The target was PagL, a lipid A 3-O-deacylase from Pseudomonadota. The site was a largely hydrophobic stretch of its strands and adjoining loops, together with a strand edge and the N-terminal helix.

Target sequence: MRWMLLPIVAVVALVHSEAKAEEPADTNGFLYELKGGILAHDVPNMWSSFSRERGIDLNLEAIFAPKVDVLGGSIRPALGGSFNVQGDTSKIYLDARYEYVFESEVYAAVGLGGAWHNGETSLVRNDRKALGSKLLFHIPVEIGYRFDPHHGLSVYFDHVSNAYTQDSNEGMDTLGIRYGYRF

Starting minibinder, 73 residues: VAKISLPNDSPFQKLFFVAFLDFQITMIGLMIIAAKKAEDDDDDDDDDDDEEEEETLKAVADAKRAVRAYFGV

This is the structural model for those sequences.
């Protein structure tokens, strides 16, 4: 917890990075992967303990080509959204998404970023979550399989909360299945 | 060892990634502050909390400055 906090570690890692202004010859686009999926909204008994909301989220996510290769995996920017079809909390998010692909073509990913939402920030109704603020921490976890160079399927989970920085923080979890197309 | 790769040399790609890193460094700083508040629950001394927050905010500012310097922006 001293002066060696995560921001300092990130800066040190960047200083030790080899700078590459040139991309590999076979990666010419800005968009690395598009993911779409169907997620269970506000699932209980996960990170957030309980559920007030329900239904299905339609998820769409773009993963961009700029990356940091580290520890055998890659960190990429990811911009996405989960849109609740019941009219409950929807969100958009921007993450640093770290992905590691095993030799079996199974992959695991974790991320950290921020989410903006259209839900409640205080307890207004028993069937709506009190998220505490309009900007939340966003923490996704994903495990999937790459069938070939372009296609993959995955189980996706994310958590949003303000980490008790506000008076209300009920948090929210989503869990589901995504399909990914890599360009 | 970390290795940064951009798809091309365009100014848009560079500025996009710098803005993204700026946002992420801020989010990490906020998470550190939140974690320290949750850990330091028994103590009424706000001066200690303010000092730790200042250290974190300074580290965040330094990291953002380093990222901009690295990319020449």

Every structure and every verdict on binding here came from prediction, and none from measurement.

In the starting model, the binder's short strand paired with target K67 and D69, while its first helix laid a row of mostly nonpolar side chains across the site. Each round tested one or more replacements in the best design so far, the incumbent.

## Round 1: F23Y, Q24V, E39K

The binder carrying F23Y, Q24V and E39K, all in the first helix, was predicted to bind about as well as the starting design, which remained the incumbent. Tyrosine kept the ring contacts with target L94 and W116 and added hydrogen bonds to the backbone of L94 and G114. Valine still touched target A96 but lost glutamine's hydrogen bond to L112. Lysine exchanged a contact with target M1 for a glancing one with M4. Gains and losses may have cancelled.

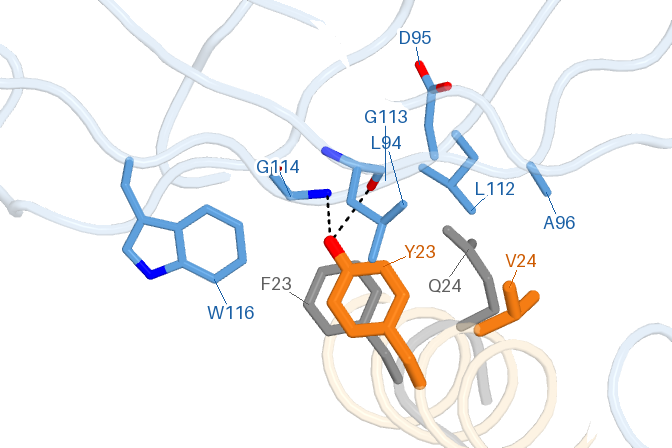
F23Y and Q24V near target L94, A96, L112, G114 and W116, with old side chains in gray, new ones in orange and target residues in blue. Here and below, any dashes link polar atoms that lie close in one sampled model; only those that persist from model to model count as bonds in the text.

## Round 2: F17V, Q24W, M27F

When F17V, Q24W and M27F were introduced, predicted binding weakened sharply, and they were dropped. In the incumbent's first helix, F17 covered target P66, K67, V68 and P77, Q24 bonded to target L112, and M27 lay against target G113, G114 and F137. The variant could not be placed reliably. Shrinking one side chain while enlarging the others plausibly spoiled the fit, but no single cause was isolated.

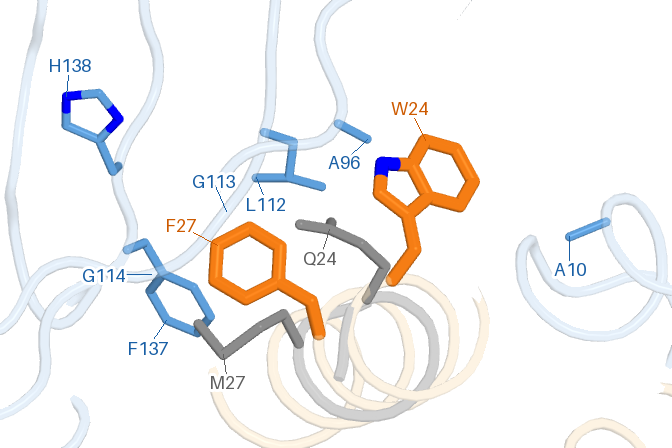
Q24W and M27F, superimposed on the earlier design's pose, near target A96, L112, G114 and F137.

## Round 3: S5T, F23Y

Judged against the incumbent, S5T and F23Y improved predicted binding, and both were carried forward. In the binder's strand, threonine preserved serine's backbone pairing with target K67. Y23 again reached the backbone of target L94 and G114 while resting on L94 and W116. Elsewhere, binder I4 and V67 gained contacts with target A19 and V15, respectively. Tyrosine's added hydrogen bonds offered a likely explanation, although threonine's preference for strands could also have helped.

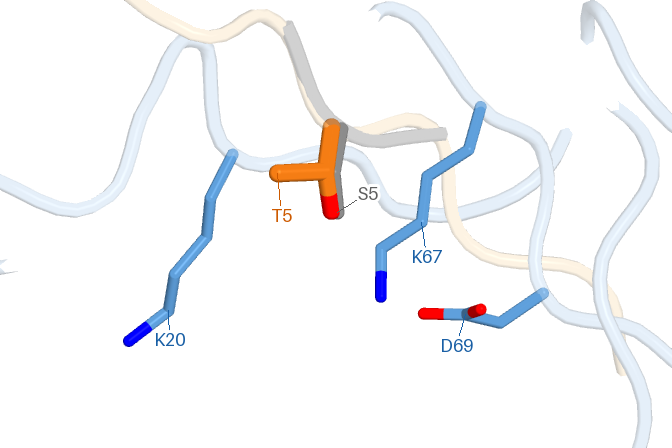
S5T beside target K20, K67 and D69.

## Round 4: V18A

The binder with V18A outperformed the incumbent in predicted binding and took its place. Neither valine nor alanine at this first-helix position made a lasting contact with the target. Binder E39 picked up target M4, while the contacts just gained by binder I4 and V67 disappeared. These shifts did not explain the improvement. Alanine favors helices more than valine does, so the benefit may have been indirect.

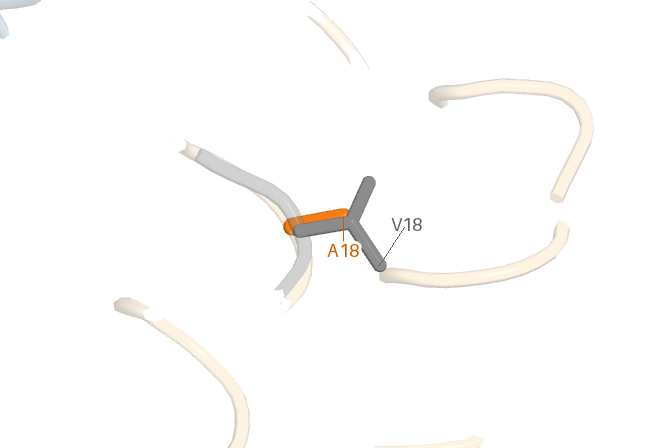
V18A, with no target residue near enough to be drawn.

## Round 5: L6T, Y23E, M27H, I28R

Once L6T, Y23E, M27H and I28R were introduced, modelled binding became far weaker, and the incumbent stood. Binder L6, in the loop after the strand, had rested on target P66. Along the helix, Y23 had met target L94 and W116, M27 target G114 and F137, and I28 target P7 and I8. No dependable arrangement emerged for the variant. Burying polar or charged groups against such nonpolar surfaces is costly, which probably contributed.

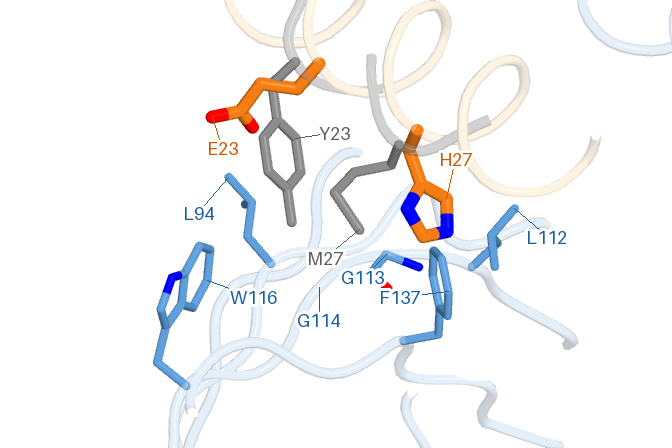
Y23E and M27H, overlaid on the earlier design's pose, near target L94, G114, W116 and F137.

## Round 6: Y23R, K36R

Compared with the incumbent, Y23R and K36R greatly diminished predicted binding and were discarded. R23 kept neither tyrosine's packing nor its hydrogen bonds. Farther along the helix, K36 had sat near the like-charged target R2, whereas R36 bonded to the backbone of target M1 and touched M4. Binder I28, I32 and E39 also lost contacts with the target's helix. Since R36 gained interactions, removing the ring at position 23 seemed the likelier cause.

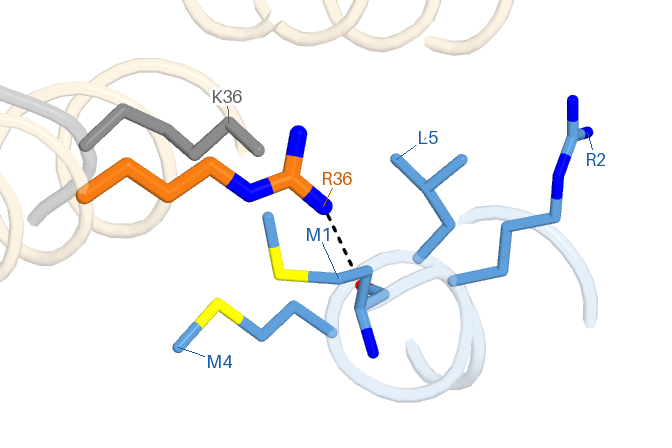
K36R beside target M1, R2, M4 and L5.

## Round 7: M27I, A34S, D49L, A69E

The design bearing M27I, A34S, D49L and A69E was predicted to bind better and became the incumbent. Isoleucine kept methionine's contact with target F137 and touched G113 in place of G114. S34, like alanine before it, lay against target F137, while positions 49 and 69 in the binder's second helix had no stable target contact before or after. Glycines leave a flat surface that a compact hydrophobic side chain might cover well, but the gain could not be assigned to any one replacement.

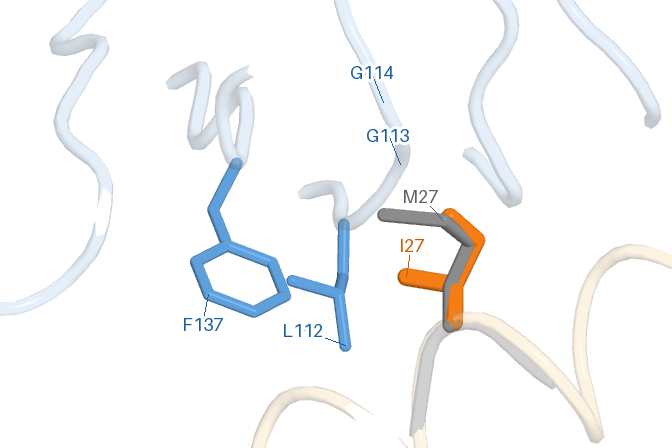
M27I beside target L112, G113, G114 and F137.

## Round 8: Q13M, K14R, K37R

With Q13M, K14R and K37R introduced, computed binding improved, and all three were retained. Near the start of the first helix, glutamine had touched target F30, and methionine reached both F30 and P66. A flexible nonpolar side chain seemed well suited to these rings. Binder positions 14 and 37 stayed positively charged and made no persistent target contact, though their contribution could not be excluded.

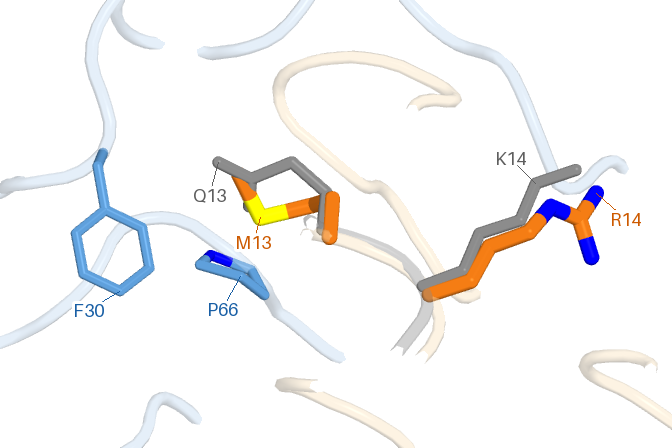
Q13M and K14R, with target F30 and P66.

## Round 9: F16V

Judged against the incumbent, F16V reduced predicted binding and was rejected. Phenylalanine had extended from the first helix to target F30, F64 and P66, whereas valine held none of these contacts. Neighboring binder residues F12, M13 and F17 also lost contacts, with target F30, P66 and K67, respectively. The large ring therefore appeared both to fill this patch and to help seat the surrounding helix.

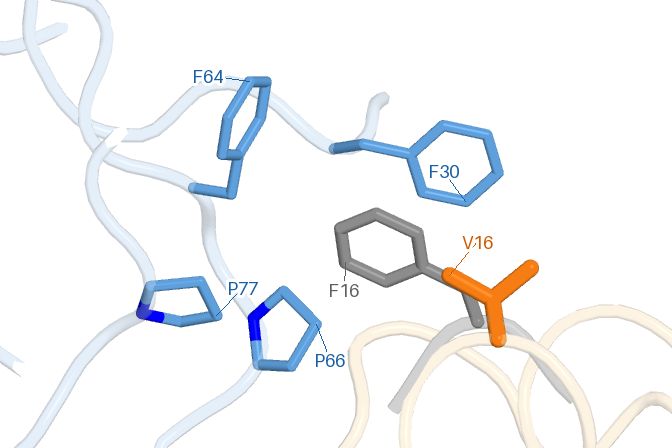
F16V beside target F30, F64, P66 and P77.

## Round 10: F17D, Y23F, V67F

The binder carrying F17D, Y23F and V67F fell far below the incumbent in predicted binding and was set aside. Its position on the target was uncertain, leaving only the old contacts as evidence. Aspartate put a charge where F17 had covered target P66, V68 and P77, and Y23F removed a hydrogen-bonding hydroxyl. Binder V67, in the second helix, had only grazed target V11 and V15. Because the starting design tolerated F23, F17D was the stronger suspect.

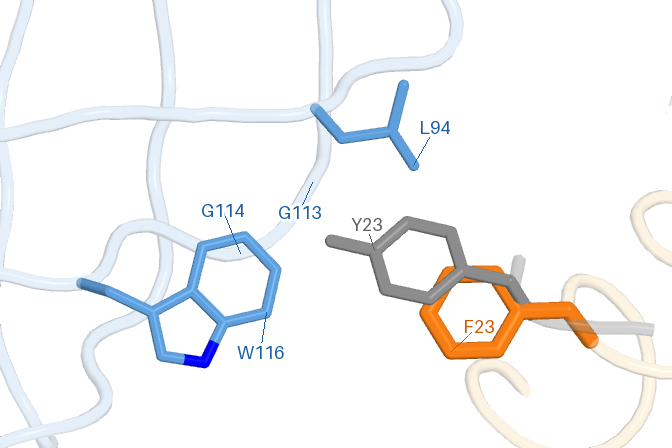
Y23F beside target L94, G113, G114 and W116.

## Round 11: T5S

When T5S restored the original serine, predicted binding stayed about the same, and the incumbent kept threonine. Both residues touched target K67 and paired with its backbone, while a neighboring contact moved from target E23 to E22. Strand pairing uses main-chain atoms, which probably explained the tolerance. The result also pointed toward F23Y as the useful replacement in round 3, although the binder had since changed elsewhere.

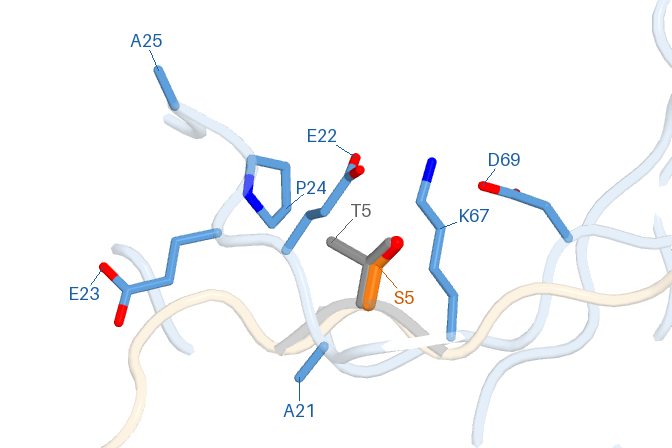
T5S beside target E22, E23, K67 and D69.

## Round 12: D9I, F17A, T56V

Relative to the incumbent, D9I, F17A and T56V gave much poorer modelled binding and were not kept. D9I removed a loop charge near the like-charged target E22, and binder position 56 still touched target L5. Alanine, however, lost all of F17's contacts. The binder shifted, losing its backbone pairing with target D69 and contacts with V70 and L14. As in rounds 2 and 10, the result suggested that F17 was an anchor, though it was never replaced alone.

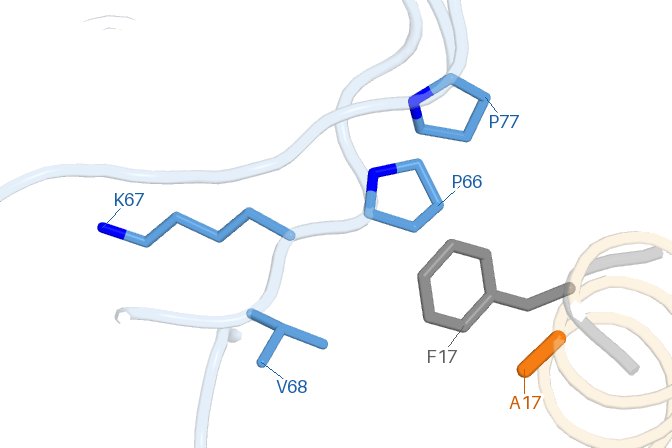
F17A beside target P66, K67, V68 and P77.

## Round 13: F20I, Y23F, A38G

The variant with F20I, Y23F and A38G was predicted to bind far less well than the incumbent, which stayed. Binder F20 had spanned target P77, L94, D95 and A96, Y23 had bonded to the target backbone, and A38 had touched target Y164. No trustworthy placement was found for the variant. A missing ring, a missing hydroxyl and a helix-loosening glycine could each have contributed.

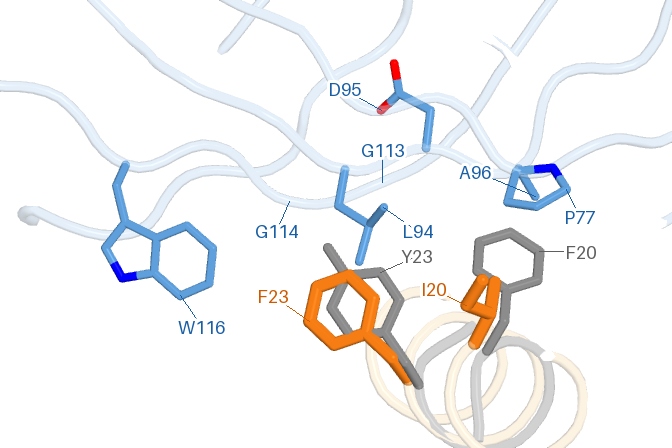
Y23F and F20I near target P77, L94, A96, G114 and W116.

## Round 14: L6F, F12R, E55R

Introducing L6F, F12R and E55R weakened predicted binding greatly, so none was adopted. Phenylalanine at loop position 6 maintained the contact with target P66. In the first helix, R12 lost the contact F12 had made with target F30. In the second, E55R reversed a charge and abolished a salt bridge with target R2. Either arginine, or both, could have accounted for the decline.

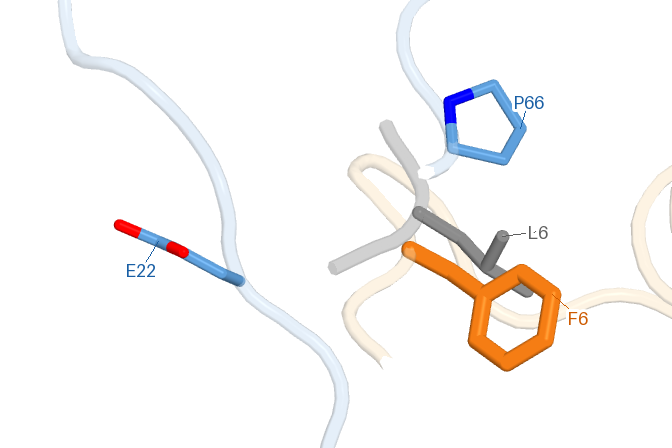
L6F beside target E22 and P66.

## Round 15: Q24V, D50E

Set against the incumbent, Q24V and D50E lowered predicted binding and were dropped. Valine still touched target A96 but could not reproduce glutamine's hydrogen bonds to the backbone of A96 and L112. Position 50, in the binder's second helix, had no regular target partner with either residue. The lost hydrogen bonds were thus the likelier cause, consistent with Q24V having offset F23Y in round 1.

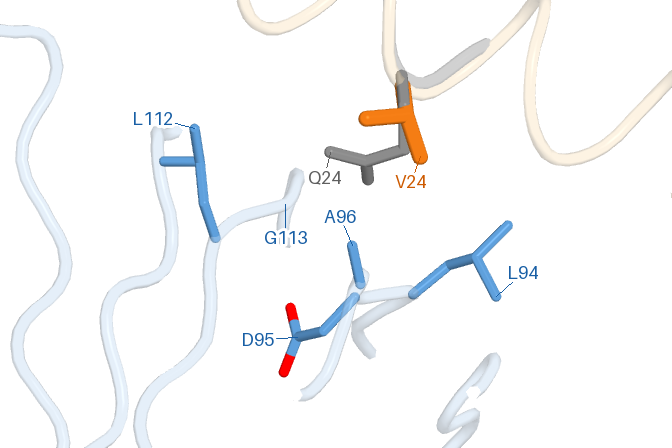
Q24V beside target L94, A96, L112 and G113.

## Round 16: A2L

The binder carrying A2L underperformed the incumbent in predicted binding and was not kept. Just ahead of the binder's strand, alanine had touched target V70, and leucine kept that contact while adding target L14. The contacts did not explain the loss, a reminder that touching more of a target need not improve a design.

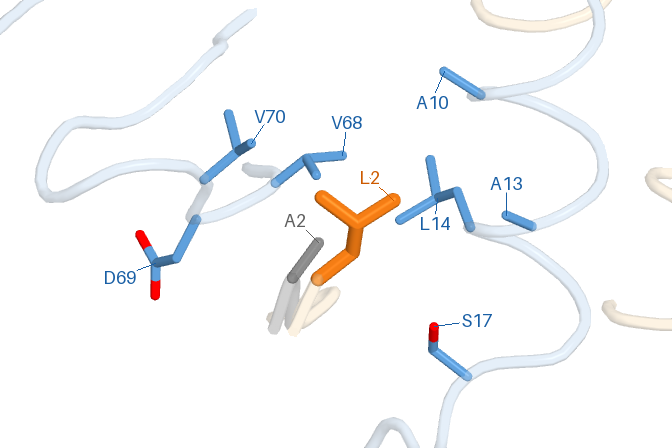
A2L beside target L14, V68, D69 and V70.

## What the predictions favored

The best design came from round 8 and carried S5T, Q13M, K14R, V18A, F23Y, M27I, A34S, K37R, D49L and A69E. It was predicted to bind far better than the starting design, with a confidently modelled interface.

Final sequence: VAKITLPNDSPFMRLFFAAFLDYQITIIGLMIISAKRAEDDDDDDDDDLDEEEEETLKAVADAKRAVREYFGV

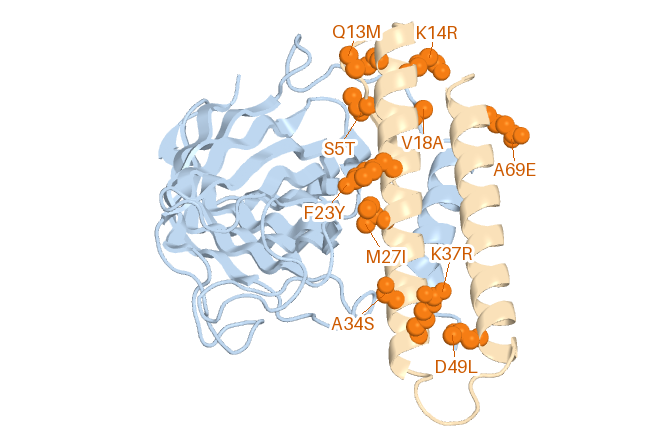
The whole final complex, with the target in pale blue, the binder in pale orange and side chains that differ from the start as orange spheres.

The predictions favored an aromatic face on the binder's first helix: F12 and F16 against target F30, F17 over target P66 and V68, and F20 across target P77 and L94. Only F16 was tested alone. Where the target's backbone was accessible, they favored side chains that could both pack and form hydrogen bonds, namely binder Y23 and Q24. Nonpolar M13 and I27 and helix-friendly A18 accompanied further predicted gains.

At the margins, the favored binder paired its strand with target K67 and D69, accepted serine or threonine at position 5, preferred alanine to leucine at position 2, and kept acidic E55 opposite target R2. The predictions argued against shrinking the aromatic anchors, placing charges on the hydrophobic face, or giving up the hydrogen bonds at binder positions 23 and 24.